Biochemist: Which surface does our minibinder cover on protein canopy homolog 1 from Xenopus laevis?

The target sequence is: KRDPILYCGACRALVDELLYEIRKVNPKKTVDVGSFRISPDGKQEQNKVPFAKSELYLTDVLEEICEKMNDYGLYVDPTTQEKSYKRFAPRDNEGIGSVDFKNFQFNPEESNSLKYACERVVEEHEDEVLSVITKENDNLADKLCTEETGLCKEYLHNEL

The starting binder is: SRLEENKEFVKKFEAQVRGARPPKNAGIRRWDNEFTAKVIITVLAALIQEVESENIRRSLIRFHDDAKRRVKTMTQQDNIEVLEKIIAVLEQ

The predicted pose of the binder on its target:
């Protein structure tokens, strides 16, 4: 029913873009959670979490994150012929990388498919996204896209 | 050889964009001139680093900066015209 390459690609690109947005935030910026309290020694208790991984920030980021899917294209591995979505456009403040344009299939008539899939993933899996991004420190794309949502197959993951 | 590969890509992509038919009704969001413009902008950035001629590089920079400024409003015809300009400059 759903194209598994497209939805796995949308999920992995979503994680990539979320991690990039998290990296842009001052790591020392925090937000208060819970009640305001003064500890017995007279200091204010600080129930603080990093702002970059707060639900407040991440839900705001998620509102427009799928616009970034226009930076991704369908890549065809020249050896295996396996298809996946990869970023072709450099991020802000990044130098120009080495893009193998010849290995991408850019189709102007269907260019919004990845964005549409991203929007479906966010709408259907926001709770899983927030949980994985806030609770885990490594392999976030695999944990979200293969383990929690099943949008990527273990076969595709394990071959790579 | 990256330059020759990217020249070939630009010619192929121009043909794809020229042959594409944007939907007449905007209810389906499967067409995106902004995506096409981003592909053009990205290959321009690569070509700028690869060309040896300073005159060609300056022309490509002008095309890159113009496309980047207009990325949200470029039409299919605008994208075709930029691709044609890139091809013409690279073949001079």
């Amino acid at each position: 029913k759903r194209d598994p390459i497209l939805y796995c690609g949308a999920c992995r690109a979503l994680v990539d873009e979320l991690l990039y947005e998290i990296r842009k935030v001052n790591p020392k910026k925090t937000v208060d959670v819970g009640s305001f309290r003064i500890s017995p020694d007279g200091k204010q208790e600080q129930n603080k979490v990093p702002f970059a991984k707060s639900e407040l920030y991440l839900t705001d980021v998620l509102e427009e994150i799928c616009e970034k899917m226009n930076d991704y294209g369908l890549y065809v591995d020249p050896t295996t012929q396996e298809k996946s979505y990869k970023r072709f456009a450099p991020r802000d403040n990044e130098g120009i990388g080495s893009v193998d344009f010849k290995n991408f299939q850019f189709n102007p008539e269907e260019s919004n498919s990845l964005k549409y899939a991203c929007e479906r993933v966010v709408e259907e899996h926001e709770d899983e996204v927030l949980s994985v991004i806030t609770k885990e420190n490594d392999n976030l794309a695999d944990k979200l896209c293969t383990e929690e949502t099943g949008l990527c197959k273990e076969y595709l993951h394990n071959e790579l | 050889s990256r330059l020759e590969e990217n020249k070939e890509f630009v010619k192929k992509f121009e043909a794809q964009v020229r042959g594409a038919r944007p939907p007449k009704n905007a209810g389906i969001r499967r067409w995106d001139n902004e995506f096409t413009a981003k592909v053009i902008i990205t290959v321009l950035a690569a070509l700028i680093q690869e060309v040896e001629s300073e005159n060609i590089r300056r022309s490509l920079i002008r095309f890159h900066d113009d496309a980047k400024r207009r990325v949200k409003t470029m039409t299919q015809q605008d994208n075709i015209e930029v691709l044609e300009k890139i091809i013409a400059v690279l073949e001079q």

Structural biologist: Its first two helices lie across the target's F88, F101, F106 and P108, a hydrophobic patch with polar neighbors such as N70 and D71. Every structure and binding effect we discuss is computed, not measured.

Biochemist: How does the binder substitution V17I fare?

Structural biologist: It outperforms the start in silico and becomes the running best. On helix 1, valine only grazes the target's P108, whereas isoleucine rests against it. The extra carbon may improve the fit to the proline ring, though contacts with target E109 disappear.

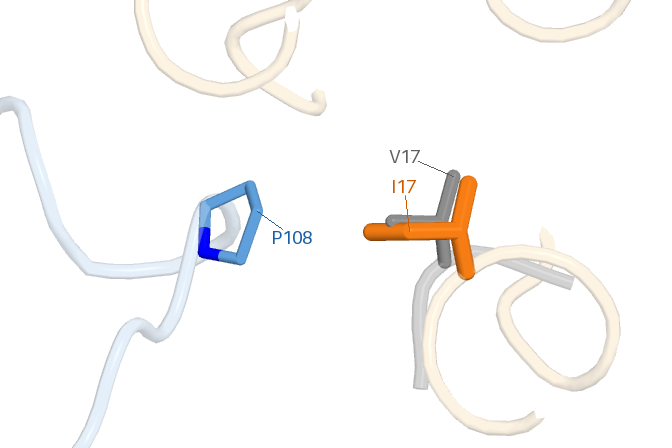
V17I beside target P108, with the old side chain gray, the new one orange and the target's residues blue. Only one of the repeated predictions is pictured each time, with dashes for its possible hydrogen bonds; the description keeps to bonds found in a majority of the models.

Biochemist: What about R2M on top of that?

Structural biologist: The prediction hardly moves, so arginine stays. Methionine gives up hydrogen bonds to the target's S98 and V99 and a salt bridge to D100, which suggests these polar links contribute little.

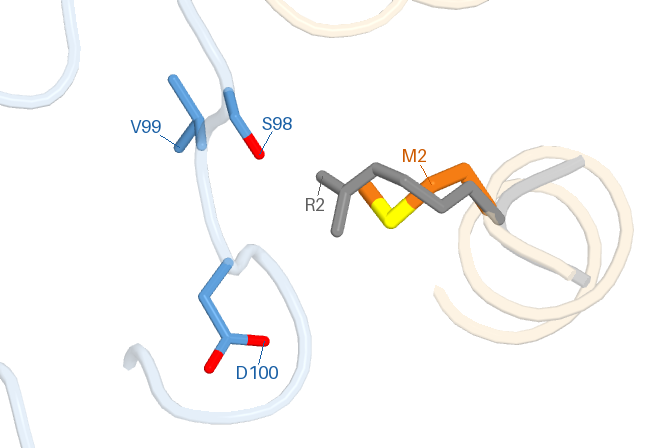
R2M with target S98, V99 and D100.

Biochemist: And F13Y/I17V/F35Y?

Structural biologist: That design underperforms the running best. Y13 meets the target's F106 and P108, while V17 nearly lets go of P108. On helix 2, Y35 hydrogen bonds to the backbone of target Y72 but also loses P108. The cost can't be assigned to one substitution.

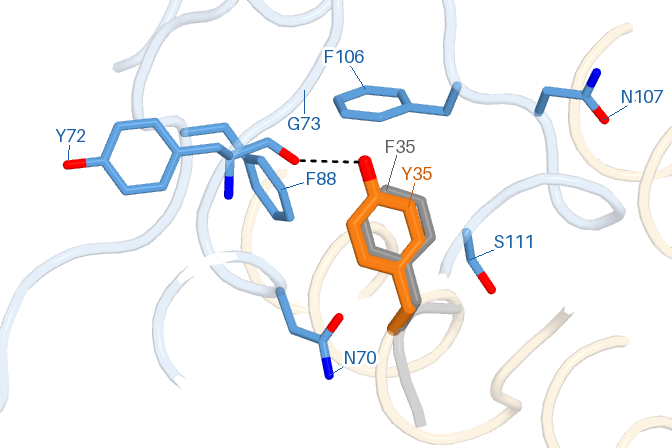
F35Y among target N70, Y72, F88 and F106.

Biochemist: What does Q16Y/W31L/V39F do?

Structural biologist: It underperforms by a wide margin. Y16 trades a hydrogen bond to the target's F106 backbone for nonpolar contact, and L31 loses the tryptophan's hold on target P108 and E109. F39 extends to target F101 and F104, but its bulk may crowd the interface.

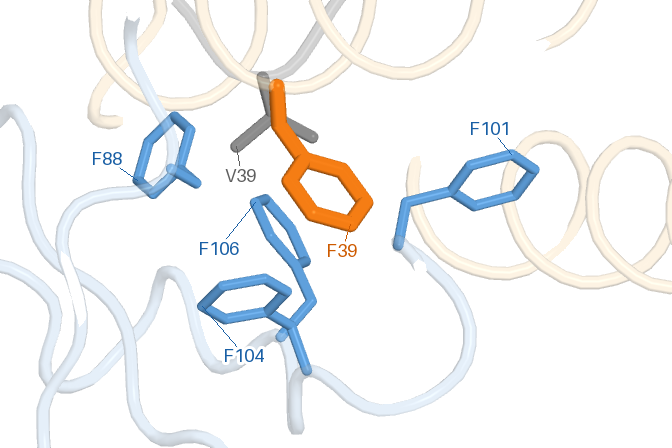
V39F with target F88, F101, F104 and F106.

Biochemist: How about I28V/K38F/Q49Y?

Structural biologist: This also underperforms. V28 leaves the target's Y116, and Y49 adds target G97 to its I96 contact. F38 loses both the salt bridge to target D71 and the contact with F88. Lysine offers a charged tip on a nonpolar stem, a combination phenylalanine lacks.

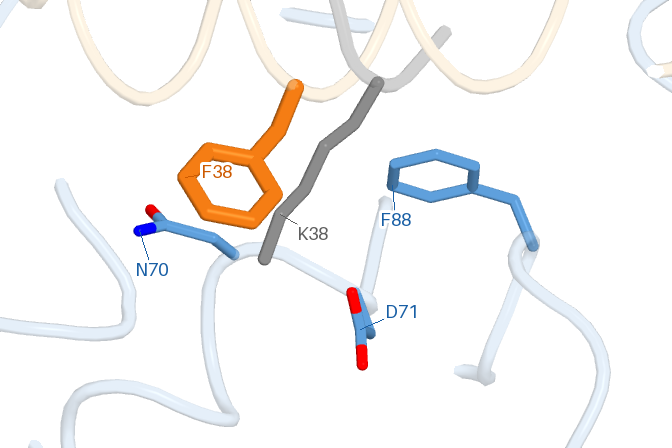
K38F with target N70, D71 and F88.

Biochemist: And I28V/D32T/Q49W?

Structural biologist: It outperforms in silico, and all three substitutions join the running best. T32 gives up aspartate's hydrogen bonds to the target's N70 and S111 and sits against P108, bonding to its backbone. V28 loosens from target Y116, and W49 has no stable partner. The binder's W31 shifts from target P108 and E109 to a site around M69, N70 and S111, which may explain the gain.

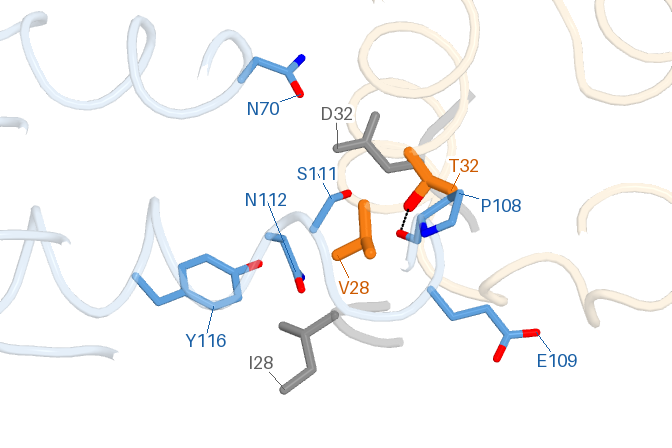
D32T/I28V with target N70, P108, S111 and Y116.

Biochemist: What happens with F35L alone?

Structural biologist: It comes out level, so phenylalanine remains. Leucine keeps the target's N70 and F88 while losing F106, P108 and S111. An aromatic ring is apparently not essential here.

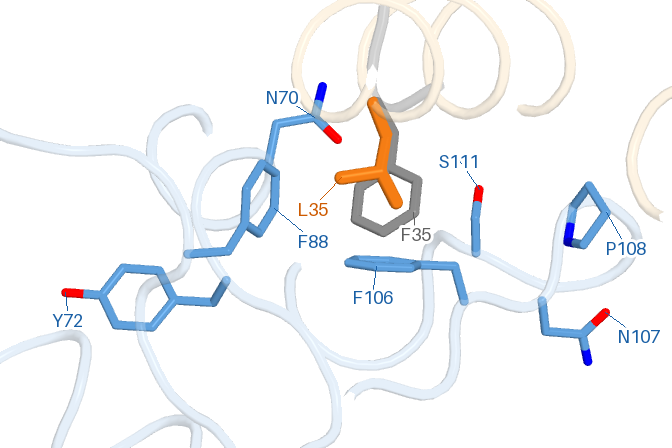
F35L with target N70, F88, F106, P108 and S111.

Biochemist: And E34A?

Structural biologist: No appreciable change, and it isn't kept. Glutamate and alanine both merely brush the target's N70, so there is little contact to lose.

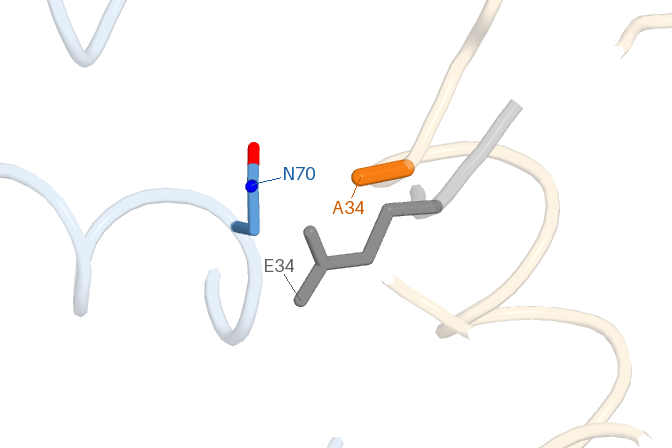
E34A beside target N70.

Biochemist: On helix 1, how does R2S/N6F/I17W do?

Structural biologist: The design underperforms. S2 drops arginine's polar links, F6 leans more fully on the target's F101, and W17 still meets target P108. Since methionine was tolerated at position 2, the large rings may be at fault, but neither is isolated.

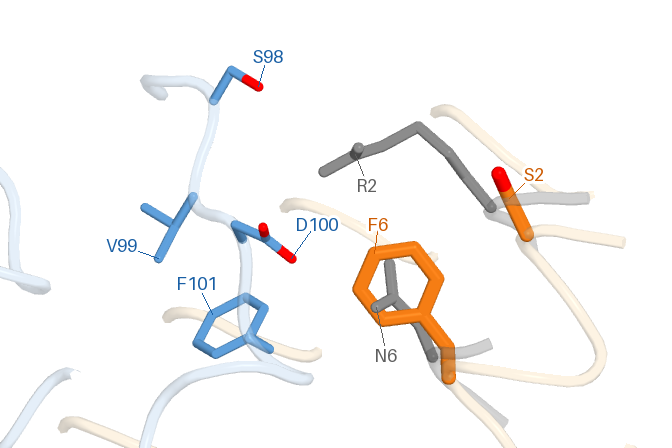
R2S/N6F with target S98, V99, D100 and F101.

Biochemist: What about F9L/K38F?

Structural biologist: It underperforms heavily in silico. L9 still reaches the target's F101 and F106, though with a smaller side chain. F38 leaves target F88 and places an uncharged ring against D71, where lysine formed a salt bridge. Both substitutions could contribute.

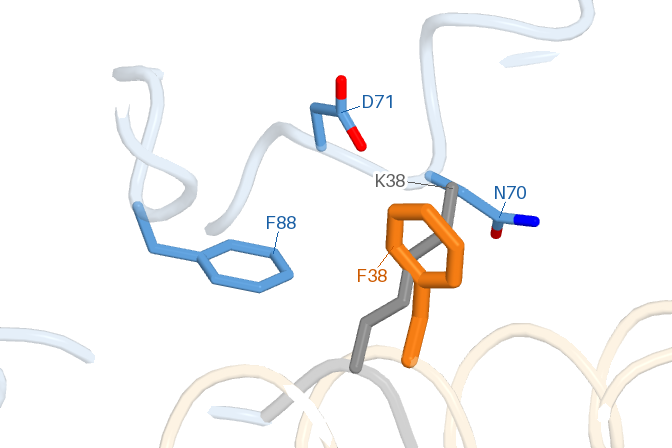
K38F near target N70, D71 and F88.

Biochemist: And N6L/W31F/A45G?

Structural biologist: It matches the running best without replacing it. L6 gains contact with the target's F101, and G45 mostly loses target I96. F31 occupies tryptophan's site without its hydrogen bonds to target N70 and S111, hinting that those bonds are dispensable.

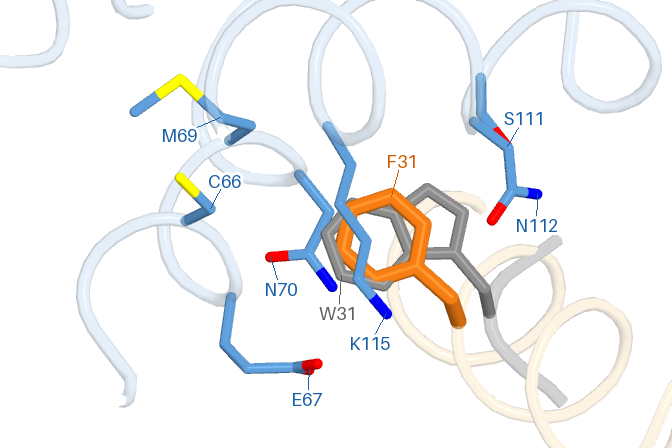
W31F with target E67, M69, N70, S111, N112 and K115.

Biochemist: How does F9V/F35I compare?

Structural biologist: It underperforms. Both positions lose the target's F106, and I35 also loses target P108 and S111. Leucine at 35 shed the same contacts harmlessly, so the cause may be the smaller residue at 9, the joint loss of F106, or beta-branched side chains suiting helices poorly.

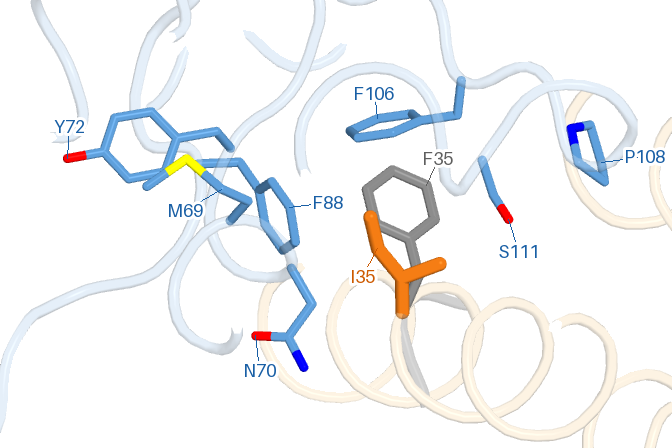
F35I with target N70, F88, F106 and P108.

Biochemist: What comes of V28I/W31R/T32A?

Structural biologist: Roughly a tie, so the running best stands. I28 engages the target's N112, and A32 stays against target P108. R31 gives up much of tryptophan's site and approaches the like-charged target K115, but hydrogen bonds to N70 and N112. Gains and losses may cancel.

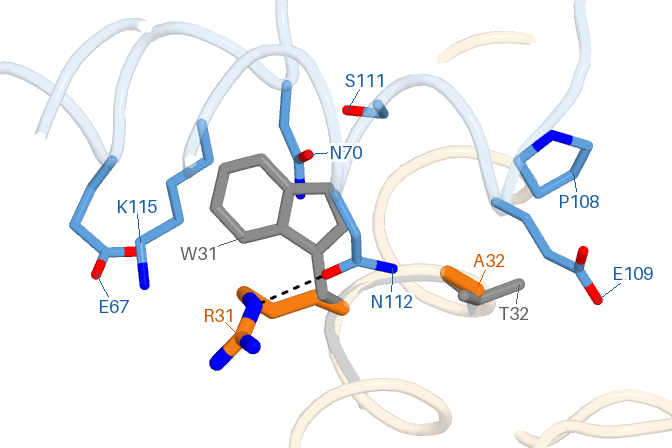
W31R/T32A with target N70, P108, N112 and K115.

Biochemist: And T32E/W49Q?

Structural biologist: This design slightly outperforms in silico and becomes the running best. E32 loses threonine's hydrogen bond but lies along the target's P108 and E109, while the restored Q49 regains target I96. Either could supply the small gain.

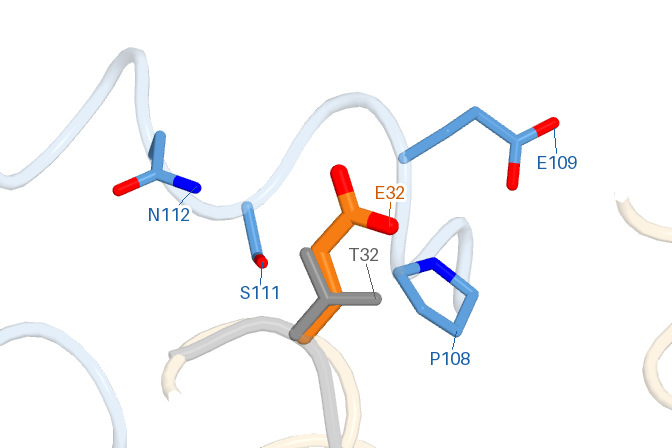
T32E with target P108, E109, S111 and N112.

Biochemist: What about N6L/F35H/K38F?

Structural biologist: It underperforms severely. L6 loses a hydrogen bond that asparagine now makes to the target's K102. H35 bonds to the target's Y72 backbone but brings a polar ring against F88 and F106, and F38 again forfeits the salt bridge to target D71. N6L appeared earlier in a neutral design, so suspicion falls on the other two.

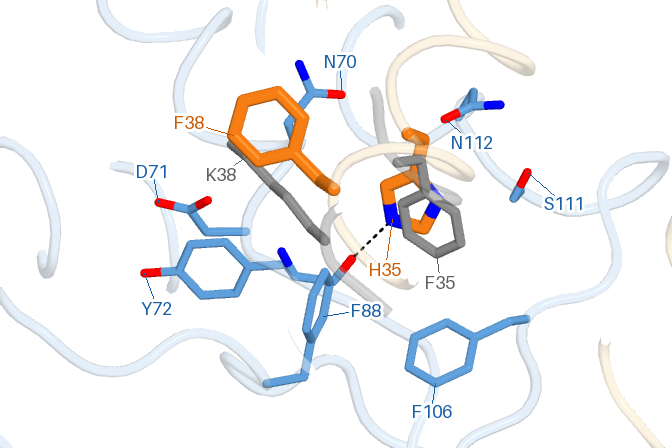
F35H/K38F with target N70, D71, Y72, F88 and F106.

Biochemist: How does N6L/I17V fare?

Structural biologist: It is on a par with the running best and isn't adopted. L6 keeps the target's F101 without the K102 bond, and V17 loses target P108. Given isoleucine's earlier advantage, the contacts don't explain the tie.

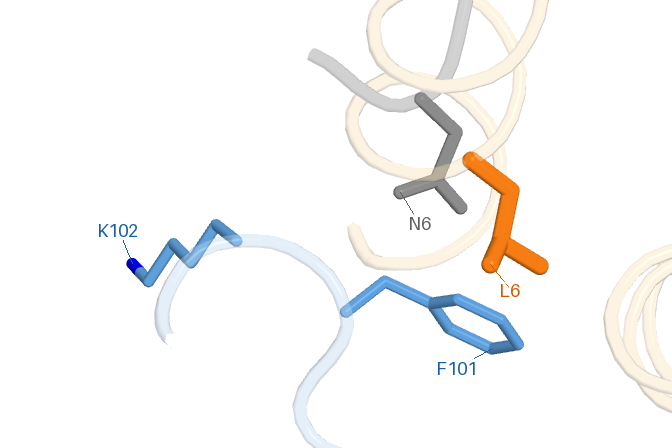
N6L with target F101 and K102.

Biochemist: And N79L, on helix 4?

Structural biologist: The prediction is essentially unchanged, and asparagine stays. Neither side chain makes lasting contact with the target.

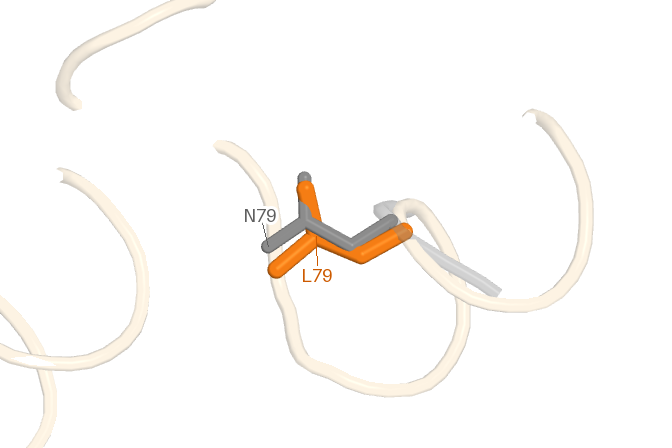
N79L, with no target residue near enough to draw.

Biochemist: What does F35N/V39W do?

Structural biologist: In silico, it underperforms. N35 hydrogen bonds to the target's N70 but abandons F88, F106 and P108. W39 adds target F101 and F104, as phenylalanine did, while the binder's F9 loses target F106. Lost hydrophobic cover and crowding are both plausible causes.

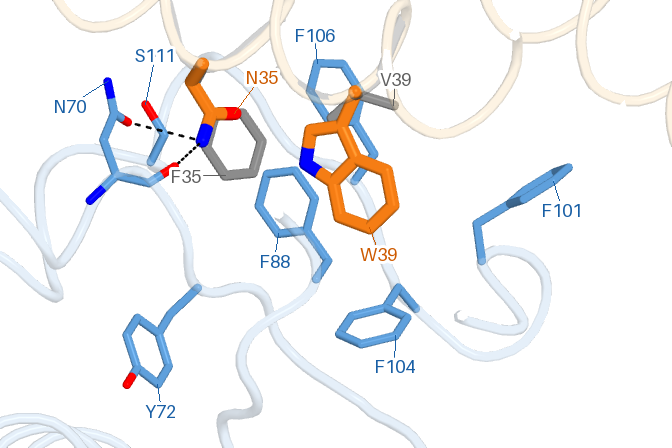
F35N/V39W with target N70, F88, F101, F104 and F106.

Biochemist: And F9W?

Structural biologist: It performs about equally, so phenylalanine is retained. Tryptophan meets the same target residues, F101, K102 and F106, so the larger ring seems to fit without adding much.

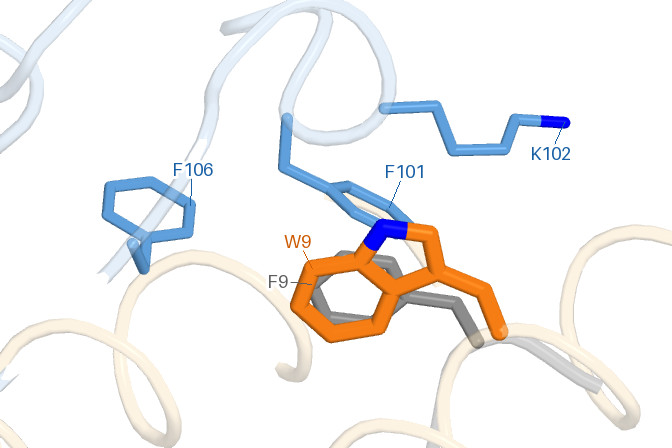
F9W with target F101, K102 and F106.

Biochemist: Which design is best overall?

Structural biologist: The one carrying V17I/I28V/D32E relative to the start, which it far outperforms in silico. Its interface is predicted with confidence.

Its sequence is: SRLEENKEFVKKFEAQIRGARPPKNAGVRRWENEFTAKVIITVLAALIQEVESENIRRSLIRFHDDAKRRVKTMTQQDNIEVLEKIIAVLEQ

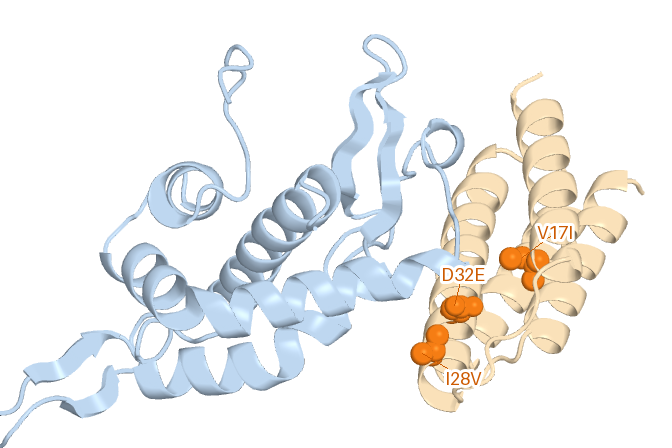
The whole final complex, with the target pale blue, the binder pale orange and the V17I/I28V/D32E side chains as orange spheres.

Biochemist: So what does this target want from a binder?

Structural biologist: The predictions favor hydrophobic cover over the target's F88, F101 and F106, supplied by binder positions 9, 35 and 39: phenylalanine or tryptophan at 9, phenylalanine or leucine at 35, and a compact valine at 39. They also favor lysine at 38, paired with target D71. Isoleucine at 17 helps against target P108, though not clearly in every context. The best design has valine at 28 and glutamate at 32, with W31 near target N70 and S111, but that region accepts alternatives.

Designs with a polar side chain at 35, a large ring at 39, a smaller aliphatic residue at 9 or phenylalanine at 38 all underperform. Those are the choices to avoid, bearing in mind that each appears only alongside other substitutions.